Substitutions in a minibinder against a Rhodococcus sigma-70 region 4 protein

The target is a Rhodococcus protein containing an RNA polymerase sigma-70 region 4 domain, and the sequence used here may be just one domain of it.

Target sequence: MTVTDTKSALAANSAQEHLVHRNRLRLIGKAKSEGYTLRQIADYLDISATQVQRLAQRVLAQPEELEKTPREVIDERSAGVITDDEMMDTLAHWPYTFGEVPVDGDQPVDAYVKGSWDEVRRAYRRGLLSDDEWDVLFDSTRAARKAHRAAARGHE

The site combines helices that carry many arginines, along with aspartates and aromatic side chains, and a neighbouring loop rich in valines and acidic residues. The binder is a helical miniprotein of 79 residues.

Starting binder sequence: SLEEAREVLSKYYNIMKAVYEEAERTGSLDKLLMEGLRHLIKKADDALRKGASEDEYEDLSSVAAFVLSDIAAALRRAQ

All structures and outcomes here are computed predictions, and none has been tested at the bench. Each mutant is made from the incumbent, the best design so far, and compared with it.

The first mutant changes phenylalanine 66 to tryptophan, and the binder is predicted to show about the same affinity as the starting design. Phe66, on the binder's third helix, rests against target Val101, Tyr112 and Arg121. The larger ring keeps only Arg121, the binder shifts, and binder Glu58 loses its packing and salt bridge with target Arg149. The contacts do not explain why these losses cost so little. Phenylalanine stays.

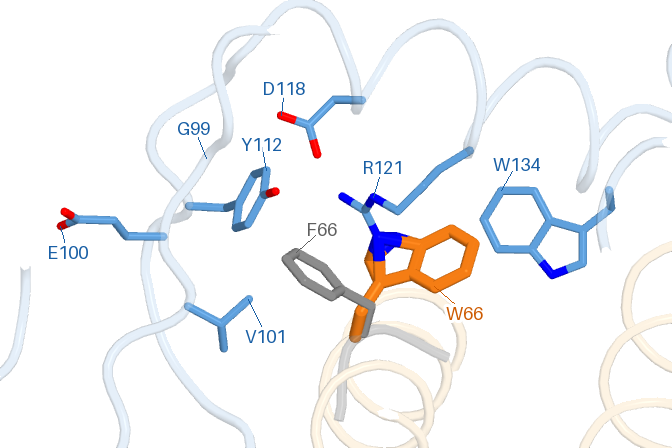
Phenylalanine 66 to tryptophan, with the old side chain in gray, the new one in orange and target residues, including Val101, Tyr112 and Arg121, in blue. Only one of the repeated predictions is pictured each time, with dashes for its possible hydrogen bonds; only those that persist from model to model count as bonds in the text.

As I read the prediction, alanine 72 to tyrosine is a non-event for binding. Neither side chain makes a lasting contact with the target from this spot on the third helix, so the added ring seems to have nothing to settle against. Binder Glu58 stops packing against target Arg149, without evident penalty. The substitution is dropped.

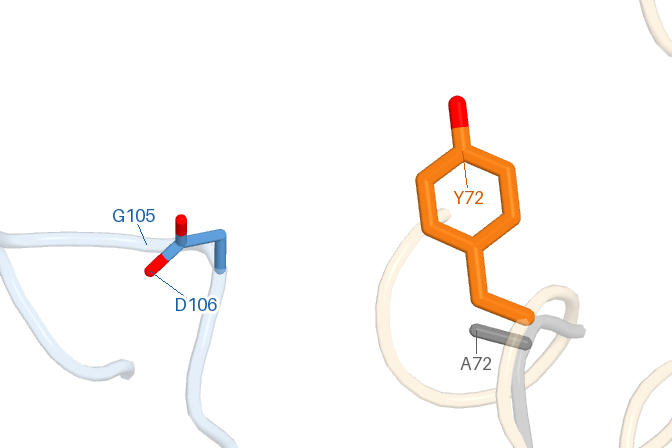
Alanine 72 to tyrosine, shown with target Gly105 and Asp106.

Here is what glutamate 35 to arginine does to this binder: it raises predicted affinity sharply. Glu35, on the second helix, has no stable partner on the target. Arg35 forms a salt bridge with target Asp131, lies against target Tyr124 and donates a hydrogen bond to that tyrosine's backbone. Elsewhere, binder Lys43 gains packing against target Asp135, while binder Glu58 loses its packing against target Arg149. The likely reason for the gain is that this patch suits a long, positive side chain, whose tip can pair with both a carboxylate and a backbone carbonyl. Glutamate can do neither. This mutant becomes the incumbent.

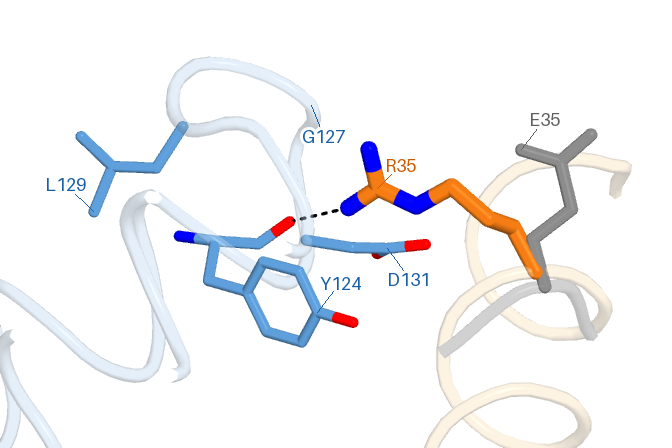
Glutamate 35 to arginine, shown with target Tyr124, Gly127, Leu129 and Asp131.

For arginine 77 to tyrosine, the predicted result is parity in affinity. Arg77, near the end of the binder's third helix, sits close to the like charge of target Arg125. Tyrosine removes that charge but finds no consistent contact of its own. Any repulsion is probably mild, as it can be between flexible side chains in water. Arg77 is retained.

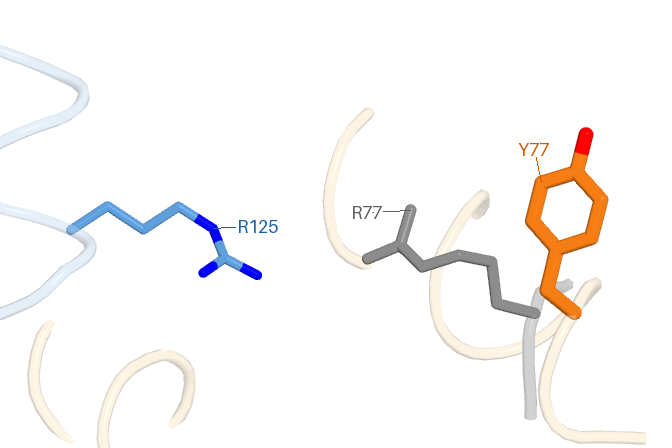
Arginine 77 to tyrosine, shown with target Arg125.

After a change of aspartate 59 to phenylalanine, the binder is expected to show a large loss in affinity relative to the incumbent. From the third helix, Asp59 touches target Phe138 and forms salt bridges with target Arg142, Arg145 and Arg149. The mutant cannot be placed reliably on the target, so there are no new contacts to read. A ring might in principle pair with Phe138, but it offers no negative charge to the arginine cluster, and that charge is presumably what matters here. Asp59 stays.

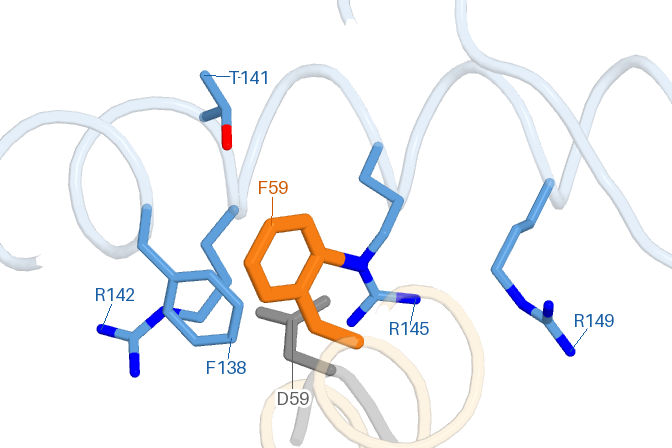
Aspartate 59 to phenylalanine, shown with target Phe138, Arg142, Arg145 and Arg149.

The way I see it, valine 63 to tryptophan is a gain for predicted binding. In the incumbent, Val63 on the third helix reaches only target Phe138, whereas Trp63 lies against both Trp134 and Phe138 of the target. The broad indole probably covers this aromatic patch more fully than a short, branched side chain can. Binder Lys43 gives up its packing against target Asp135, but the balance is favorable. The incumbent now carries Arg35 and Trp63.

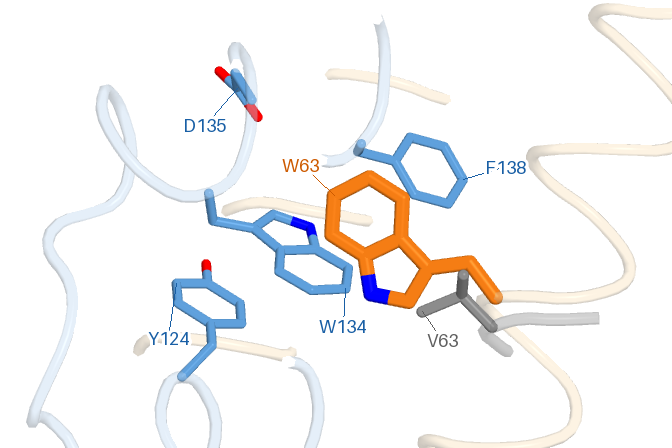
Valine 63 to tryptophan, shown with target Tyr124, Trp134, Asp135 and Phe138.

Changing histidine 39 to tyrosine lowers the computed affinity steeply. His39, on the binder's second helix, fits against target Asp131 and Asp135 and makes a hydrogen bond to the latter. With tyrosine there is no trustworthy model of the complex. My inference is that the compact imidazole suits the spacing of these aspartates, while the longer ring puts its hydroxyl out of position or crowds the site. His39 is kept.

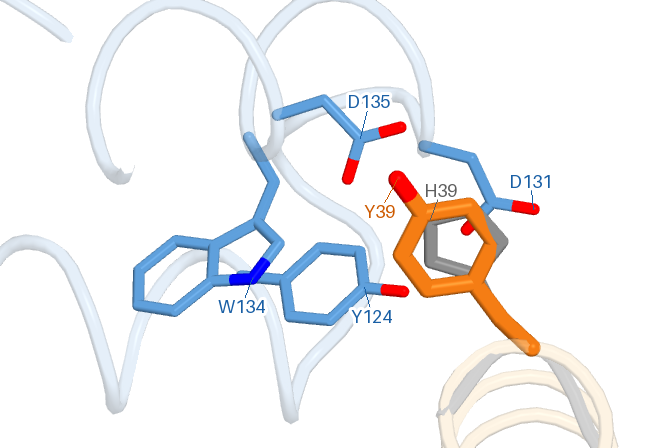
Histidine 39 to tyrosine, with the mutant laid onto the earlier design's pose beside target Tyr124, Asp131, Trp134 and Asp135.

The mutant with alanine 73 to glutamate comes out level with the incumbent in predicted affinity. This third-helix position holds no persistent contact with the target before or after, so the new charge appears to go unused. Alanine remains.

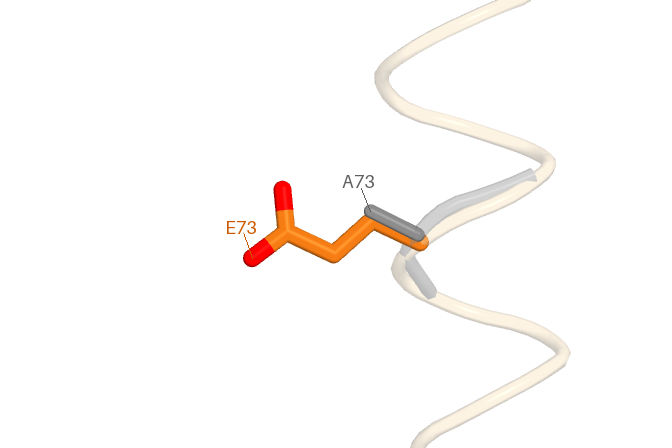
Alanine 73 to glutamate, with no target residue near enough to be drawn.

After phenylalanine 66 to histidine, the binder is predicted to match the incumbent in affinity. Here Phe66 leans on target Tyr112 and Arg121, and the smaller histidine keeps only Arg121. Binder Arg35 also picks up a hydrogen bond to the backbone of target Leu129. These changes may offset each other, or both may be minor. The substitution is not carried forward.

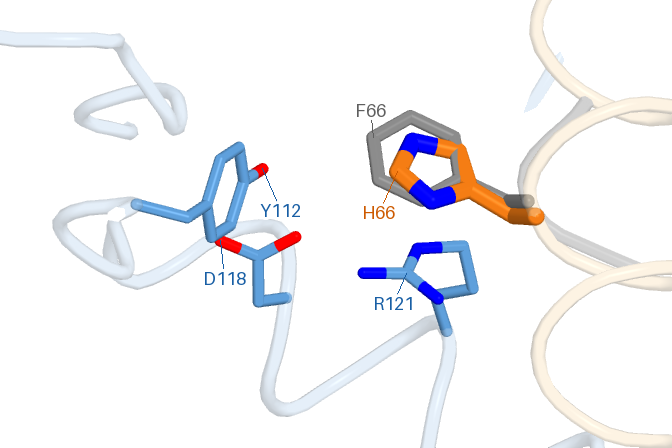
Phenylalanine 66 to histidine, shown with target Tyr112, Asp118 and Arg121.

I read phenylalanine 66 to glutamate as neutral for modelled binding. Glu66 loses the contact with target Tyr112, but stays against target Arg121 and adds a salt bridge to it. Tryptophan, histidine and glutamate all keep some contact with Arg121 and all fare about as well as phenylalanine, which suggests that the position has no strict need for a ring or a particular charge. The incumbent stands.

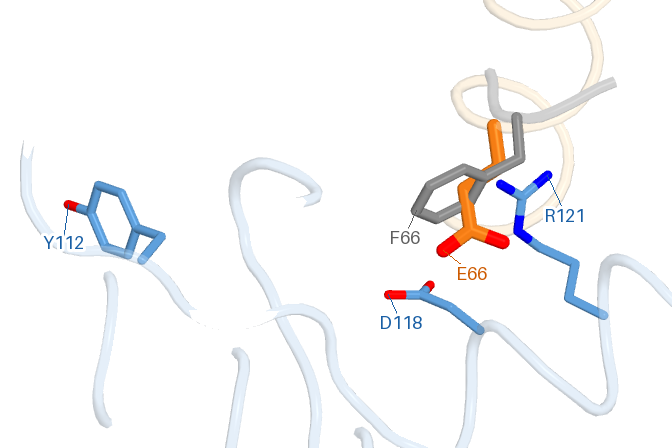
Phenylalanine 66 to glutamate, shown with target Tyr112, Asp118 and Arg121.

Changing leucine 33 to methionine leaves predicted affinity about where it is. Leu33, on the second helix, touches target Arg125, and the more flexible methionine does not hold that contact. It seems to contribute little. Leucine stays.

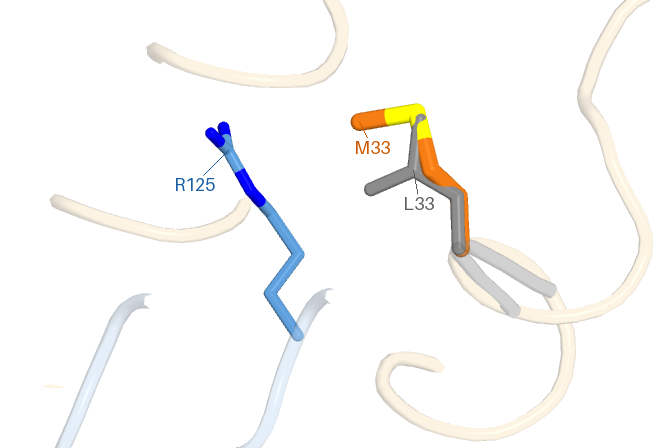
Leucine 33 to methionine, shown with target Arg125.

For glutamate 56 to methionine, the computed outcome is parity in affinity. Both side chains only graze target Arg142 from the third helix. An acid near an arginine is not necessarily paired with it, and there is apparently no firm salt bridge here to lose. Glu56 is retained.

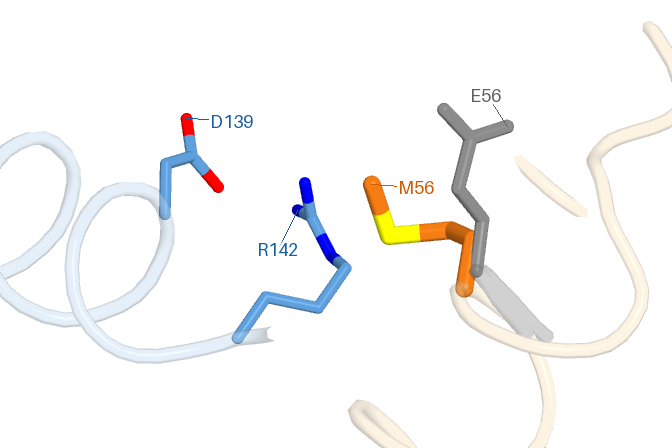
Glutamate 56 to methionine, shown with target Asp139 and Arg142.

After histidine 39 to arginine, the binder is expected to lose affinity relative to the incumbent. In place of histidine's close fit and hydrogen bond to target Asp135, Arg39 forms salt bridges with target Asp131 and Asp135, still lies against Asp131, and makes a hydrogen bond to target Tyr124. Binder Leu32, meanwhile, comes away from target Gly127. The new contacts look attractive and do not themselves explain the loss. Since tyrosine and arginine are both longer than histidine, fit may count for more than charge here. His39 stays.

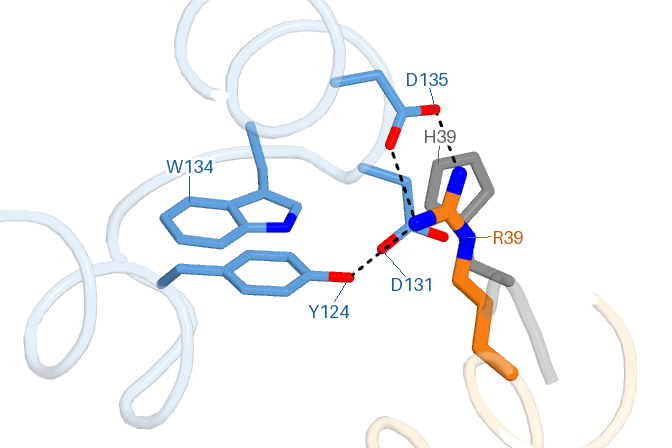
Histidine 39 to arginine, shown with target Tyr124, Asp131, Trp134 and Asp135.

To my eye, glutamate 58 to glutamine makes no real difference to predicted binding. In the incumbent, Glu58 on the third helix just brushes target Arg149 and Arg153, and Gln58 brushes only Arg149. Contact this light probably makes the charge dispensable, unlike that of its neighbour on the binder, Asp59. The mutant is set aside.

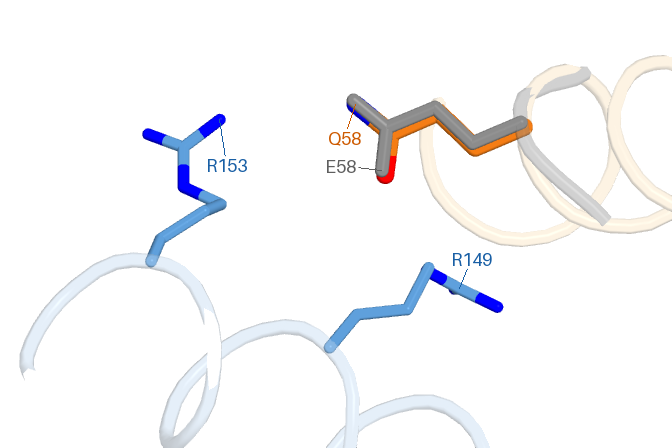
Glutamate 58 to glutamine, shown with target Arg149 and Arg153.

Here is what aspartate 70 to leucine does: it greatly lowers predicted affinity. Asp70, on the binder's third helix, forms a salt bridge with target Arg121, and the leucine mutant has no dependable placement on the target. Leucine has a roughly similar branched shape but no charge, so the lost ion pair is the most plausible cause. Aspartate is kept.

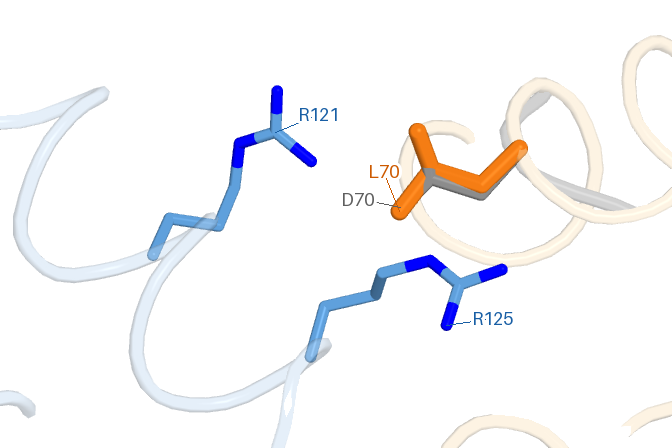
Aspartate 70 to leucine, with the mutant laid onto the earlier design's pose beside target Arg121 and Arg125.

The mutant with glycine 36 to glutamate gives a gain in predicted affinity. Gly36, on the second helix, scarcely reaches target Tyr124. Glu36 lies against target Tyr124 and Arg125 and forms salt bridges with target Arg121 and Arg125. The binder also shifts: its Tyr12 meets target Pro108, its Leu32 moves from target Arg126 and Gly127 to Arg125, and its Lys43 takes over from His39 in packing against target Asp135. Giving the arginines an acidic partner probably drives the gain, though the shift may contribute too. This mutant becomes the incumbent.

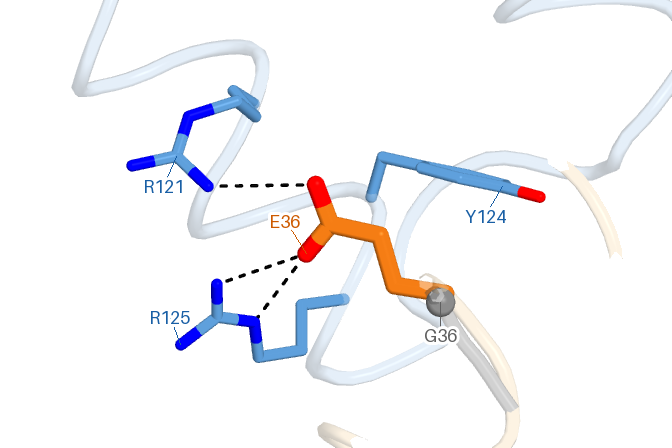
Glycine 36 to glutamate, with the old binder laid onto the new pose beside target Arg121, Tyr124 and Arg125.

After alanine 72 to leucine, the binder is predicted to stay level with the incumbent in affinity. Ala72 now touches Asp110 in the target's loop, and leucine does the same. Extra hydrocarbon likely has little to offer a carboxylate, and, like tyrosine earlier, the larger side chain finds no new partner. Alanine stays.

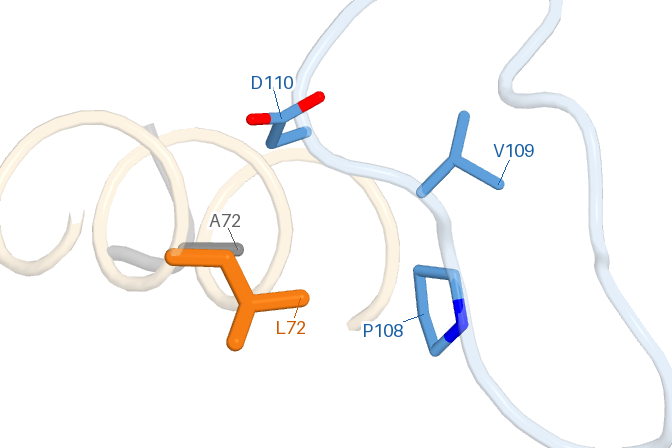
Alanine 72 to leucine, shown with target Pro108, Val109 and Asp110.

The best design overall carries glutamate 35 to arginine, valine 63 to tryptophan and glycine 36 to glutamate. It is predicted to bind far better than the starting design, and its interface is modelled with confidence.

Final binder sequence: SLEEAREVLSKYYNIMKAVYEEAERTGSLDKLLMRELRHLIKKADDALRKGASEDEYEDLSSWAAFVLSDIAAALRRAQ

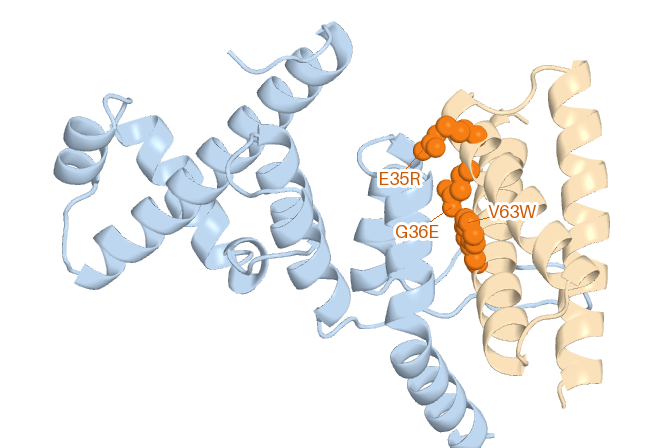
The whole final complex, with the target in pale blue, the binder in pale orange and the side chains that differ from the start as orange spheres.

The predictions favor a binder whose second and third helices match the target's charges patch by patch. Acidic side chains belong opposite the arginines: binder Asp59 against target Arg142, Arg145 and Arg149, and binder Glu36 and Asp70 against target Arg121 and Arg125. The patch around target Tyr124, Asp131 and Asp135 favors a long, positive hydrogen-bond donor at binder position 35 and a compact histidine at 39. Target Trp134 and Phe138 favor a large aromatic side chain at binder position 63.

Binder positions 33, 56, 58, 66, 72, 73 and 77 tolerate the substitutions tried, with no predicted benefit. The predictions argue against replacing the aspartates at 59 or 70 with hydrophobic residues, and against a longer side chain at 39, even one whose charge complements the target.